Q: The target is the FAD-binding FR-type domain of flavohemoprotein from Photorhabdus laumondii subsp. laumondii.

Target sequence: RGLRPFRINRKEVKSEVICSFEFAPQDGGKVMDYKPGQYLSIYLQDDSFANREIRQYSLTAAPNGSSYRIAIKREPQGIVSNHMHDKMQEGDTVWLTAPRGDFFLD

Starting minibinder: SSRAAAAAERQRRIFAAGRESGDVGSLRRGLARVFRAAADDDGDDDVARFARLAERVPLDDDDDDDDILFKLYIIFLQYLARLGIDEDDLFRRR

Predicted starting complex, target first:
């Protein structure tokens, strides 16, 4: 409901604690437009998690009609951030909402 | 001295100190390169320009230096996105 499967199209290490991810829809369709300052929700489930995890990450690239990009900082005890940094690979599936948020950068 | 002025001074010190950290050094160099490209030919003033942009970043009391640098990185990327500039496109050409 409201979730759409995306493939990790690109995973790029920016530093020891920051990793960038590009997501493209698995259905090959277009993505919704958005404004700078909006964010995505990522829904993750894994056998290593006690519960399904949901996190919000800011969109970090200009709209291009075909993909989304975020950056994730590794949090020392973070369930999702460490999983994204250490376990998720290009080609893996994530489930995303459409862009949300009322705060816009002027 | 207000809370805003103290926060701005802390941000400047963290940005300067981050140049010497291997953990954030390559991120900081990348940000400076992207910032120079977006700001045209003001490369010598990149730190001052970035600091002025960073003054808009709200700080939590328990943010460490990496938290603050990450927040600066995100707001800068959002600024580039507003200008229609993709970070990756700045580095694809030689």

A: Every structure and change in binding described here is computed rather than measured.

Q: What comes of glycine in place of the binder's Asp66, histidine in place of Tyr73 and alanine in place of Arg82, all in helix 4?

A: Predicted affinity is lower, and no reliable pose emerges. In the starting design, which remains the reference, Asp66 grazes target Lys73, Tyr73 packs against Ile18, and Arg82 touches Pro36 and hydrogen-bonds to the Leu105 and Asp106 backbone. Smaller side chains may sacrifice these contacts.

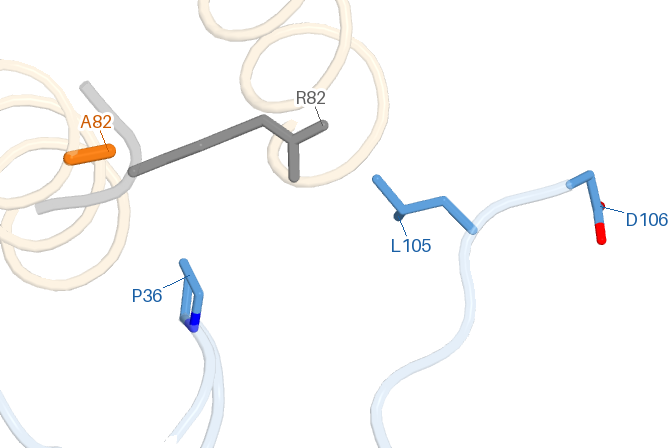
Alanine in place of Arg82 near Pro36, Leu105 and Asp106, with the old side chain gray, the new one orange and target residues blue. Throughout, dashed lines are the polar contacts of just the one model drawn; only those that persist from model to model count as bonds in the text.

Q: And leucine in place of Phe70 with phenylalanine in place of Tyr79, on the same helix?

A: This variant scores below the reference, with an uncertain pose. Phe70 covers target Ile18, Ala71, Ile72 and Lys73, a strand surface that leucine may fill less well. Tyr79 only brushes target Leu105.

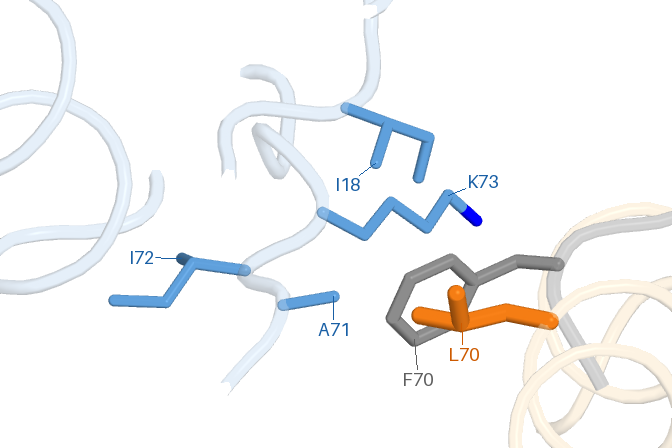
Leucine in place of Phe70, beside target Ile18, Ala71, Ile72 and Lys73.

Q: What about tyrosine in place of Phe70, alone?

A: Predicted binding is improved, making this the reference. The ring keeps the same neighbors and adds a hydrogen bond to the target's Ala71 backbone. That bond probably explains the gain, which comes despite Arg82 loosening from target Pro36.

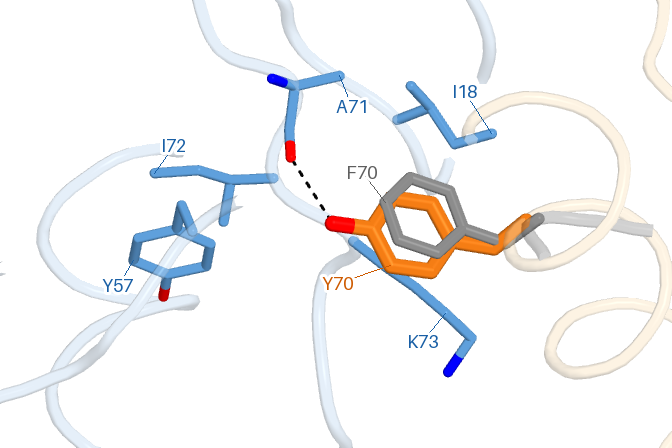
Tyrosine in place of Phe70, among target Ile18, Tyr57, Ala71 and Lys73.

Q: Suppose helix 4 takes tyrosine in place of Leu69, threonine in place of Gln78 and glutamine in place of Ala81?

A: Predicted binding is essentially unchanged, so the reference stays. Tyr69 reaches target Ile18, Thr78 settles against Pro36, and Gln81 adds Thr60 and a hydrogen bond to the Leu59 backbone. These extra contacts leave the flat result unexplained.

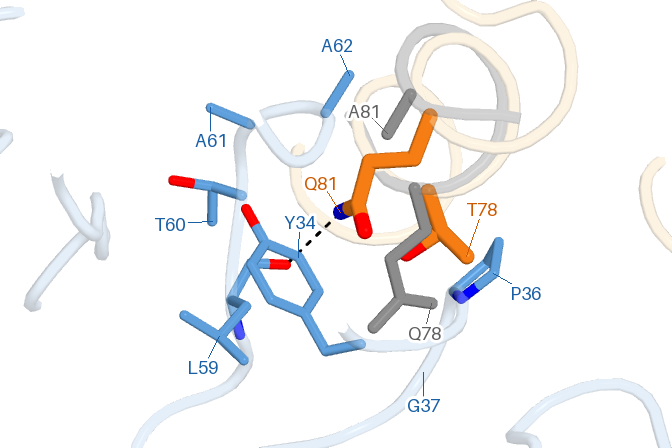
Glutamine in place of Ala81 and threonine in place of Gln78, near target Pro36, Leu59 and Thr60.

Q: How about tryptophan in place of Tyr70, asparagine in place of Leu77 and arginine in place of Ala81?

A: Predicted affinity is much lower, and the placement is doubtful. Tyr70's hydroxyl is gone, a polar group replaces Leu77's nonpolar contact with target Thr60, and arginine may crowd Ala81's spot beside target Pro36, Ala61 and Ala62. Any of these could be responsible.

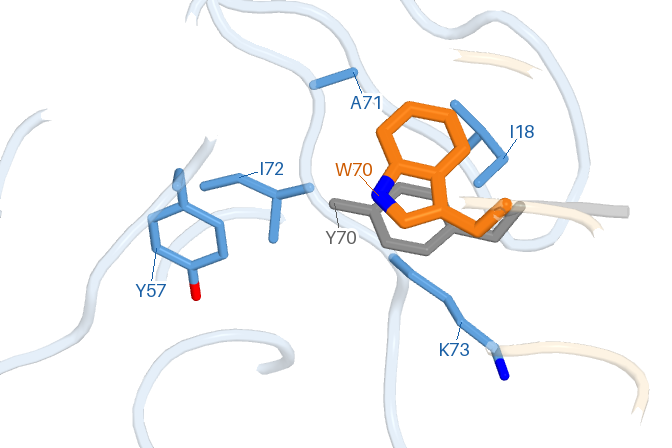
Tryptophan in place of Tyr70, by target Ile18, Ala71 and Lys73.

Q: What follows from alanine in place of Val34 in helix 2, arginine in place of Leu53 in helix 3, and tyrosine in place of Arg82?

A: This is expected to be a stronger binder and becomes the reference. Tyr82 packs against target Pro36 and Phe103, rings that plausibly suit it better than the loosely placed arginine. Arg53 now skims target Phe104 and Asp106, and binder Arg49 gains a salt bridge to Asp106. Position 34 stays off the interface. No edit can take sole credit.

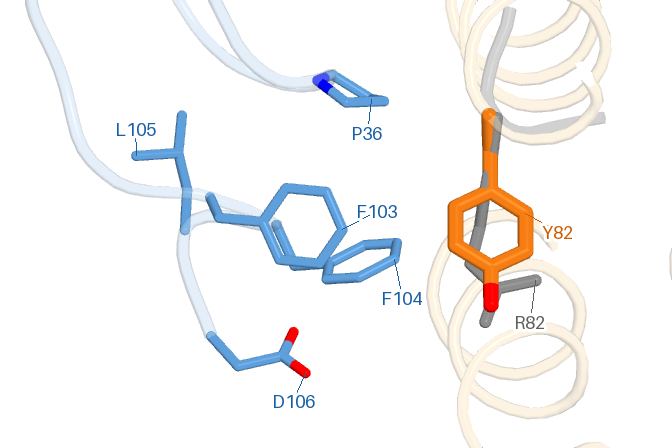
Tyrosine in place of Arg82, near target Pro36 and Phe103.

Q: And leucine in place of both Arg49 and Arg53, with phenylalanine in place of the loop residue Glu87?

A: The variant scores far below the reference and lacks a dependable pose. It removes two salt bridges, Arg49 to target Asp106 and Glu87 to target Lys14, along with Arg53's light contact. Nonpolar side chains probably make poor partners for those charges.

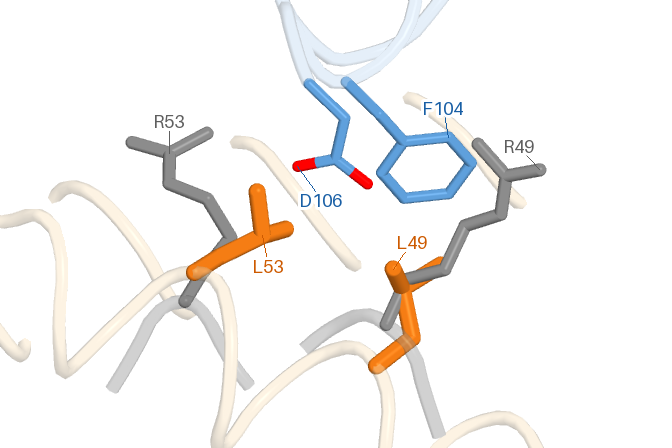
Leucine in place of Arg49 and Arg53, laid onto the earlier pose beside target Phe104 and Asp106.

Q: What about leucine in place of Arg49, phenylalanine in place of Tyr70 and serine in place of Gln78?

A: Predicted binding is reduced. Leu49 still touches target Phe104 but cannot pair with Asp106, and Phe70 keeps its packing but loses the bond to target Ala71. Ser78, like glutamine, makes only glancing contact. The loss fits the earlier advantage of tyrosine at 70.

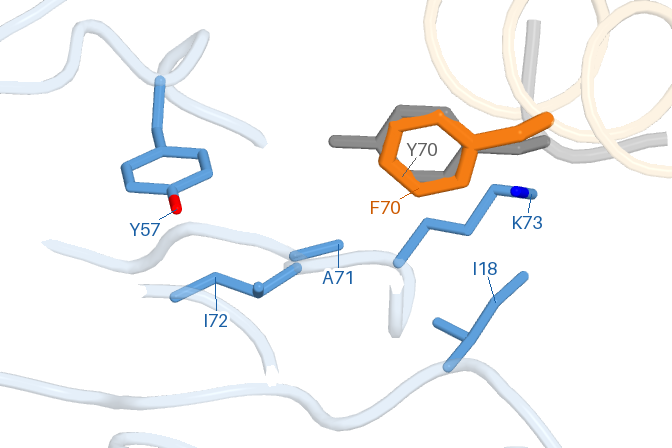
Phenylalanine in place of Tyr70, beside target Ile18, Ala71 and Ile72.

Q: How does helix 4 fare with threonine in place of Gln78, glutamine in place of Ala81 and valine in place of Leu83?

A: Predicted affinity is higher, and all three edits carry forward. Thr78 packs against target Pro36 and Phe104. Gln81 extends alanine's contacts to Pro36 and Thr60, and its amide can bond to the Leu59 backbone. Val83 has no steady partner, while binder Asp46 and Arg49 gain contact with target Leu105. The same edits at 78 and 81 brought no net gain earlier, so the surrounding residues seem to matter.

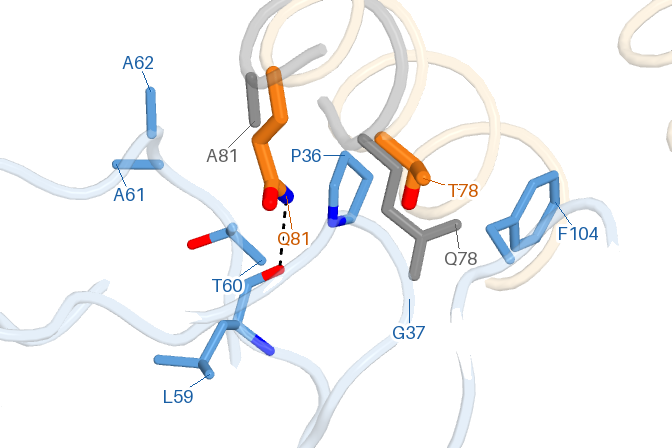
Glutamine in place of Ala81 and threonine in place of Gln78, near target Pro36, Leu59 and Phe104.

Q: What of histidine in place of Arg19 in helix 1, with tryptophan in place of Phe50 and valine in place of Arg53 in helix 3?

A: A much weaker binder is expected. His19 gains contact with target Ser15, but Trp50 keeps only Phe104 of the Phe104 and Leu105 pair. Short, nonpolar Val53 loses arginine's packing and backbone hydrogen bond at Phe104. Binder Ile75 and Thr78 also leave that ring, suggesting the whole patch loosens.

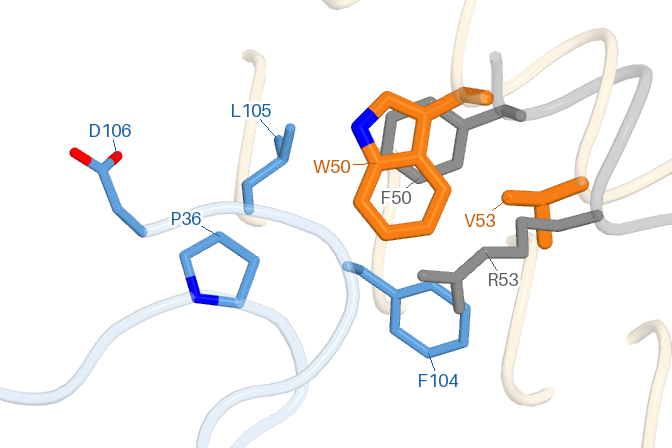
Tryptophan in place of Phe50 and valine in place of Arg53, near target Phe104 and Leu105.

Q: And glutamine in place of Phe50, leucine in place of Tyr70 and valine in place of Thr78?

A: Predicted affinity is far lower, with no trustworthy pose. Two aromatic rings disappear, one from target Phe104 and Leu105, the other from Ile18 and Ala71. That probably matters more than the similarly shaped valine at 78, though the effects cannot be separated.

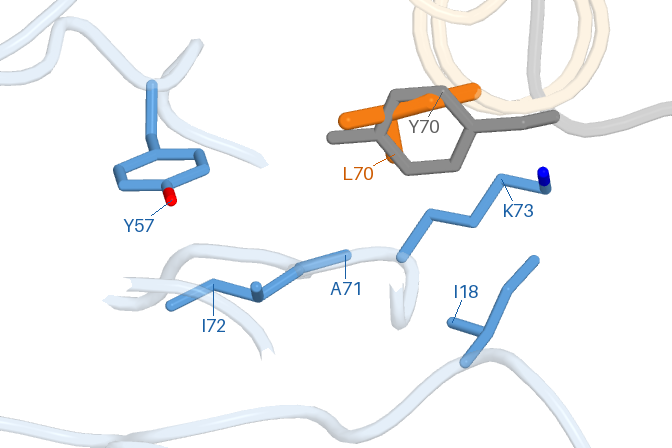
Leucine in place of Tyr70, by target Ile18, Ala71 and Lys73.

Q: What happens with tyrosine in place of Phe50 and valine in place of the loop residue Asp63?

A: It scores below the reference. Tyr50 keeps target Leu105 but loses Phe104, and both Arg49 and Arg53 lose their bonds to the target backbone. Position 63 has no steady contact either way, so the added hydroxyl may be unsettling a snug nonpolar fit.

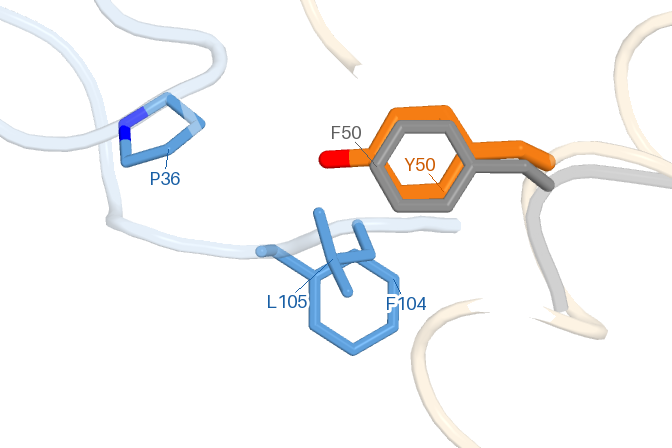
Tyrosine in place of Phe50, near target Phe104 and Leu105.

Q: And just threonine in place of Ile75, in helix 4?

A: Predicted binding is sharply reduced. Isoleucine packs against target Phe104, whereas the smaller, polar threonine makes no lasting contact. A salt bridge from binder Asp86 to target Arg69 also goes. This single edit suggests that Phe104 needs nonpolar bulk here.

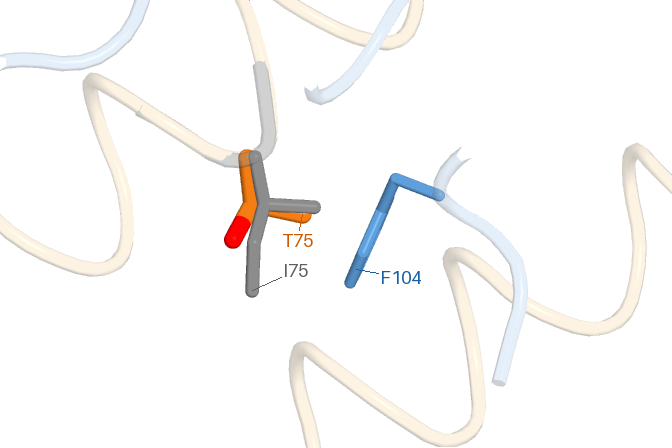
Threonine in place of Ile75, beside target Phe104.

Q: What about arginine in place of both Tyr70 and Glu87?

A: Predicted affinity is much lower, and the pose is unresolved. The ring against target Ile18 and Ala71 is lost, as is the salt bridge to Lys14. The new positive charges could also repel target Lys73 and Lys14.

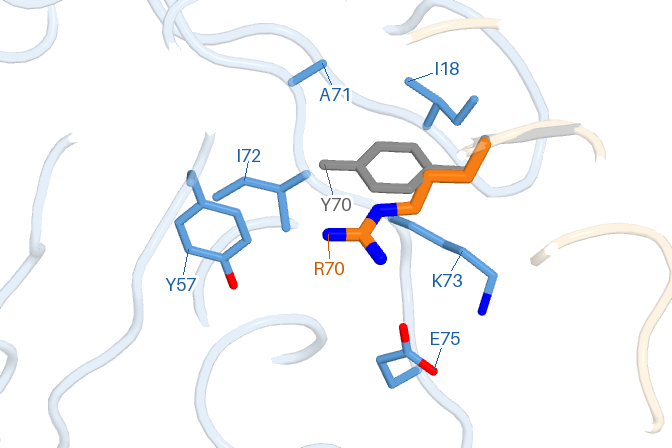
Arginine in place of Tyr70, laid onto the earlier pose near target Ile18, Ala71 and Lys73.

Q: How about glutamate in place of Arg19, with leucine in place of Asp42 in helix 2?

A: The variant scores above the reference and replaces it. Arg19 only skirts target Lys14 and Ser15, and neither new residue makes steady contact. Removing a positive charge near Lys14 might help, but the contacts do not explain the gain. Binder Asp86 loses its bridge to target Arg69 here too, so that bridge seems dispensable.

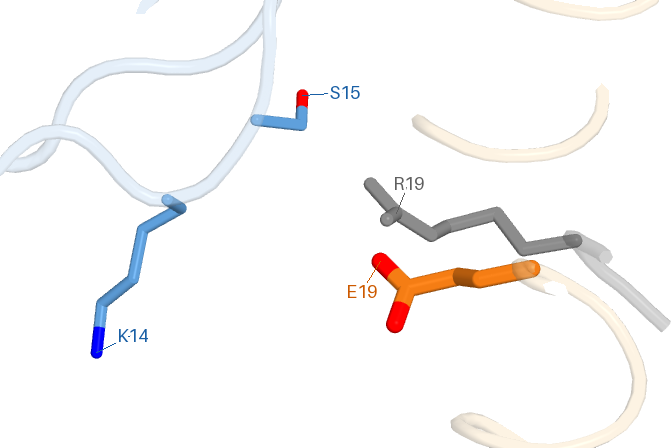
Glutamate in place of Arg19, near target Lys14 and Ser15.

Q: And tyrosine in place of Asp66 with serine in place of Gln81?

A: This is expected to be a far weaker binder, and its position is uncertain. Asp66 rests against target Val17, where a ring may be too bulky. Serine is probably too short to match Gln81's packing and its bond to target Leu59.

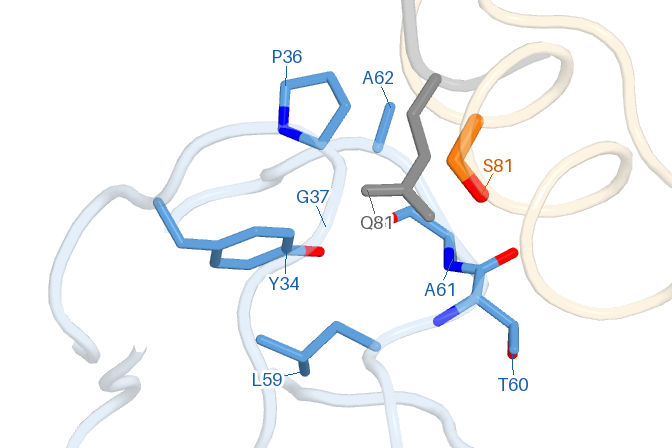
Serine in place of Gln81, near target Pro36, Leu59, Thr60 and Ala61.

Q: What comes of tyrosine in place of Arg53, with isoleucine in place of Asp67 and leucine in place of Ile74 in helix 4?

A: Predicted binding is greatly reduced, without a convincing pose. Tyrosine may fail to reproduce Arg53's bond to the target's Phe104 backbone, and isoleucine removes a negative charge beside Lys73. Ile74 only brushes target Ser58, Thr60 and Ala71. The cause cannot be narrowed to one edit.

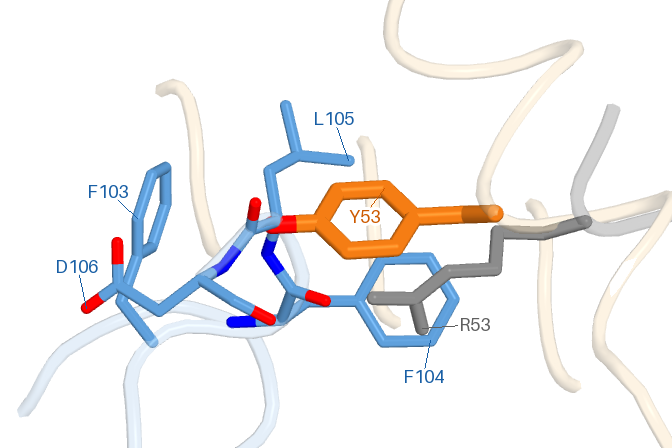
Tyrosine in place of Arg53, laid onto the earlier pose near target Phe103, Phe104 and Leu105.

Q: Which design comes out best overall?

A: The variant that adds Glu19 and Leu42 scores far above the start, with a confidently predicted interface. It also carries Ala34, Arg53, Tyr70, Thr78, Gln81, Tyr82 and Val83.

Its sequence: SSRAAAAAERQRRIFAAGEESGDVGSLRRGLARAFRAAADDLGDDDVARFARRAERVPLDDDDDDDDILYKLYIIFLTYLQYVGIDEDDLFRRR

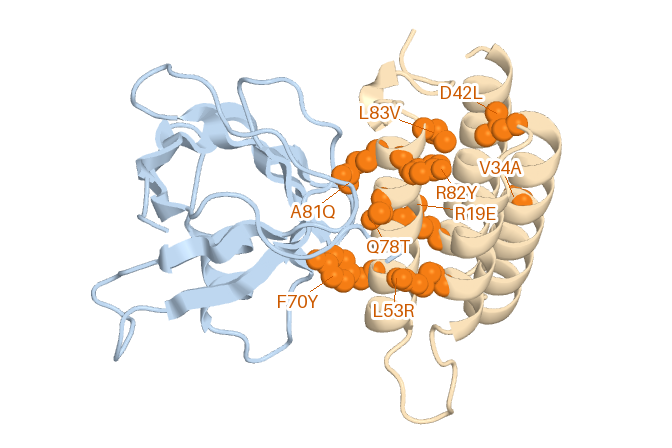
The final complex, with the target pale blue, the binder pale orange and side chains that differ from the start as orange spheres.

Q: So what does this target want from a binder?

A: The predictions favor nonpolar packing backed by hydrogen bonds to the target's backbone. The clearest evidence is for binder Tyr70, which covers target Ile18 and bonds to Ala71, and for Ile75 against target Phe104.

Support for the rest comes from combined edits and modelled contacts. The target's Phe103 to Leu105 loop suits aromatic Phe50 and Tyr82, with Arg49 and Arg53 bonding to its backbone. Compact Thr78 fits by target Pro36, and the longer Gln81 reaches the Leu59 backbone. Binder Tyr73 and Leu77 pack against target Ile18 and Thr60, while acidic Glu87 and Asp88 pair with target Lys14 and Arg10.

The predictions argue against a small polar residue at 75 and, less directly, against replacing Tyr70 or Phe50, even with other aromatics, or removing the charges at 49, 53 and 87.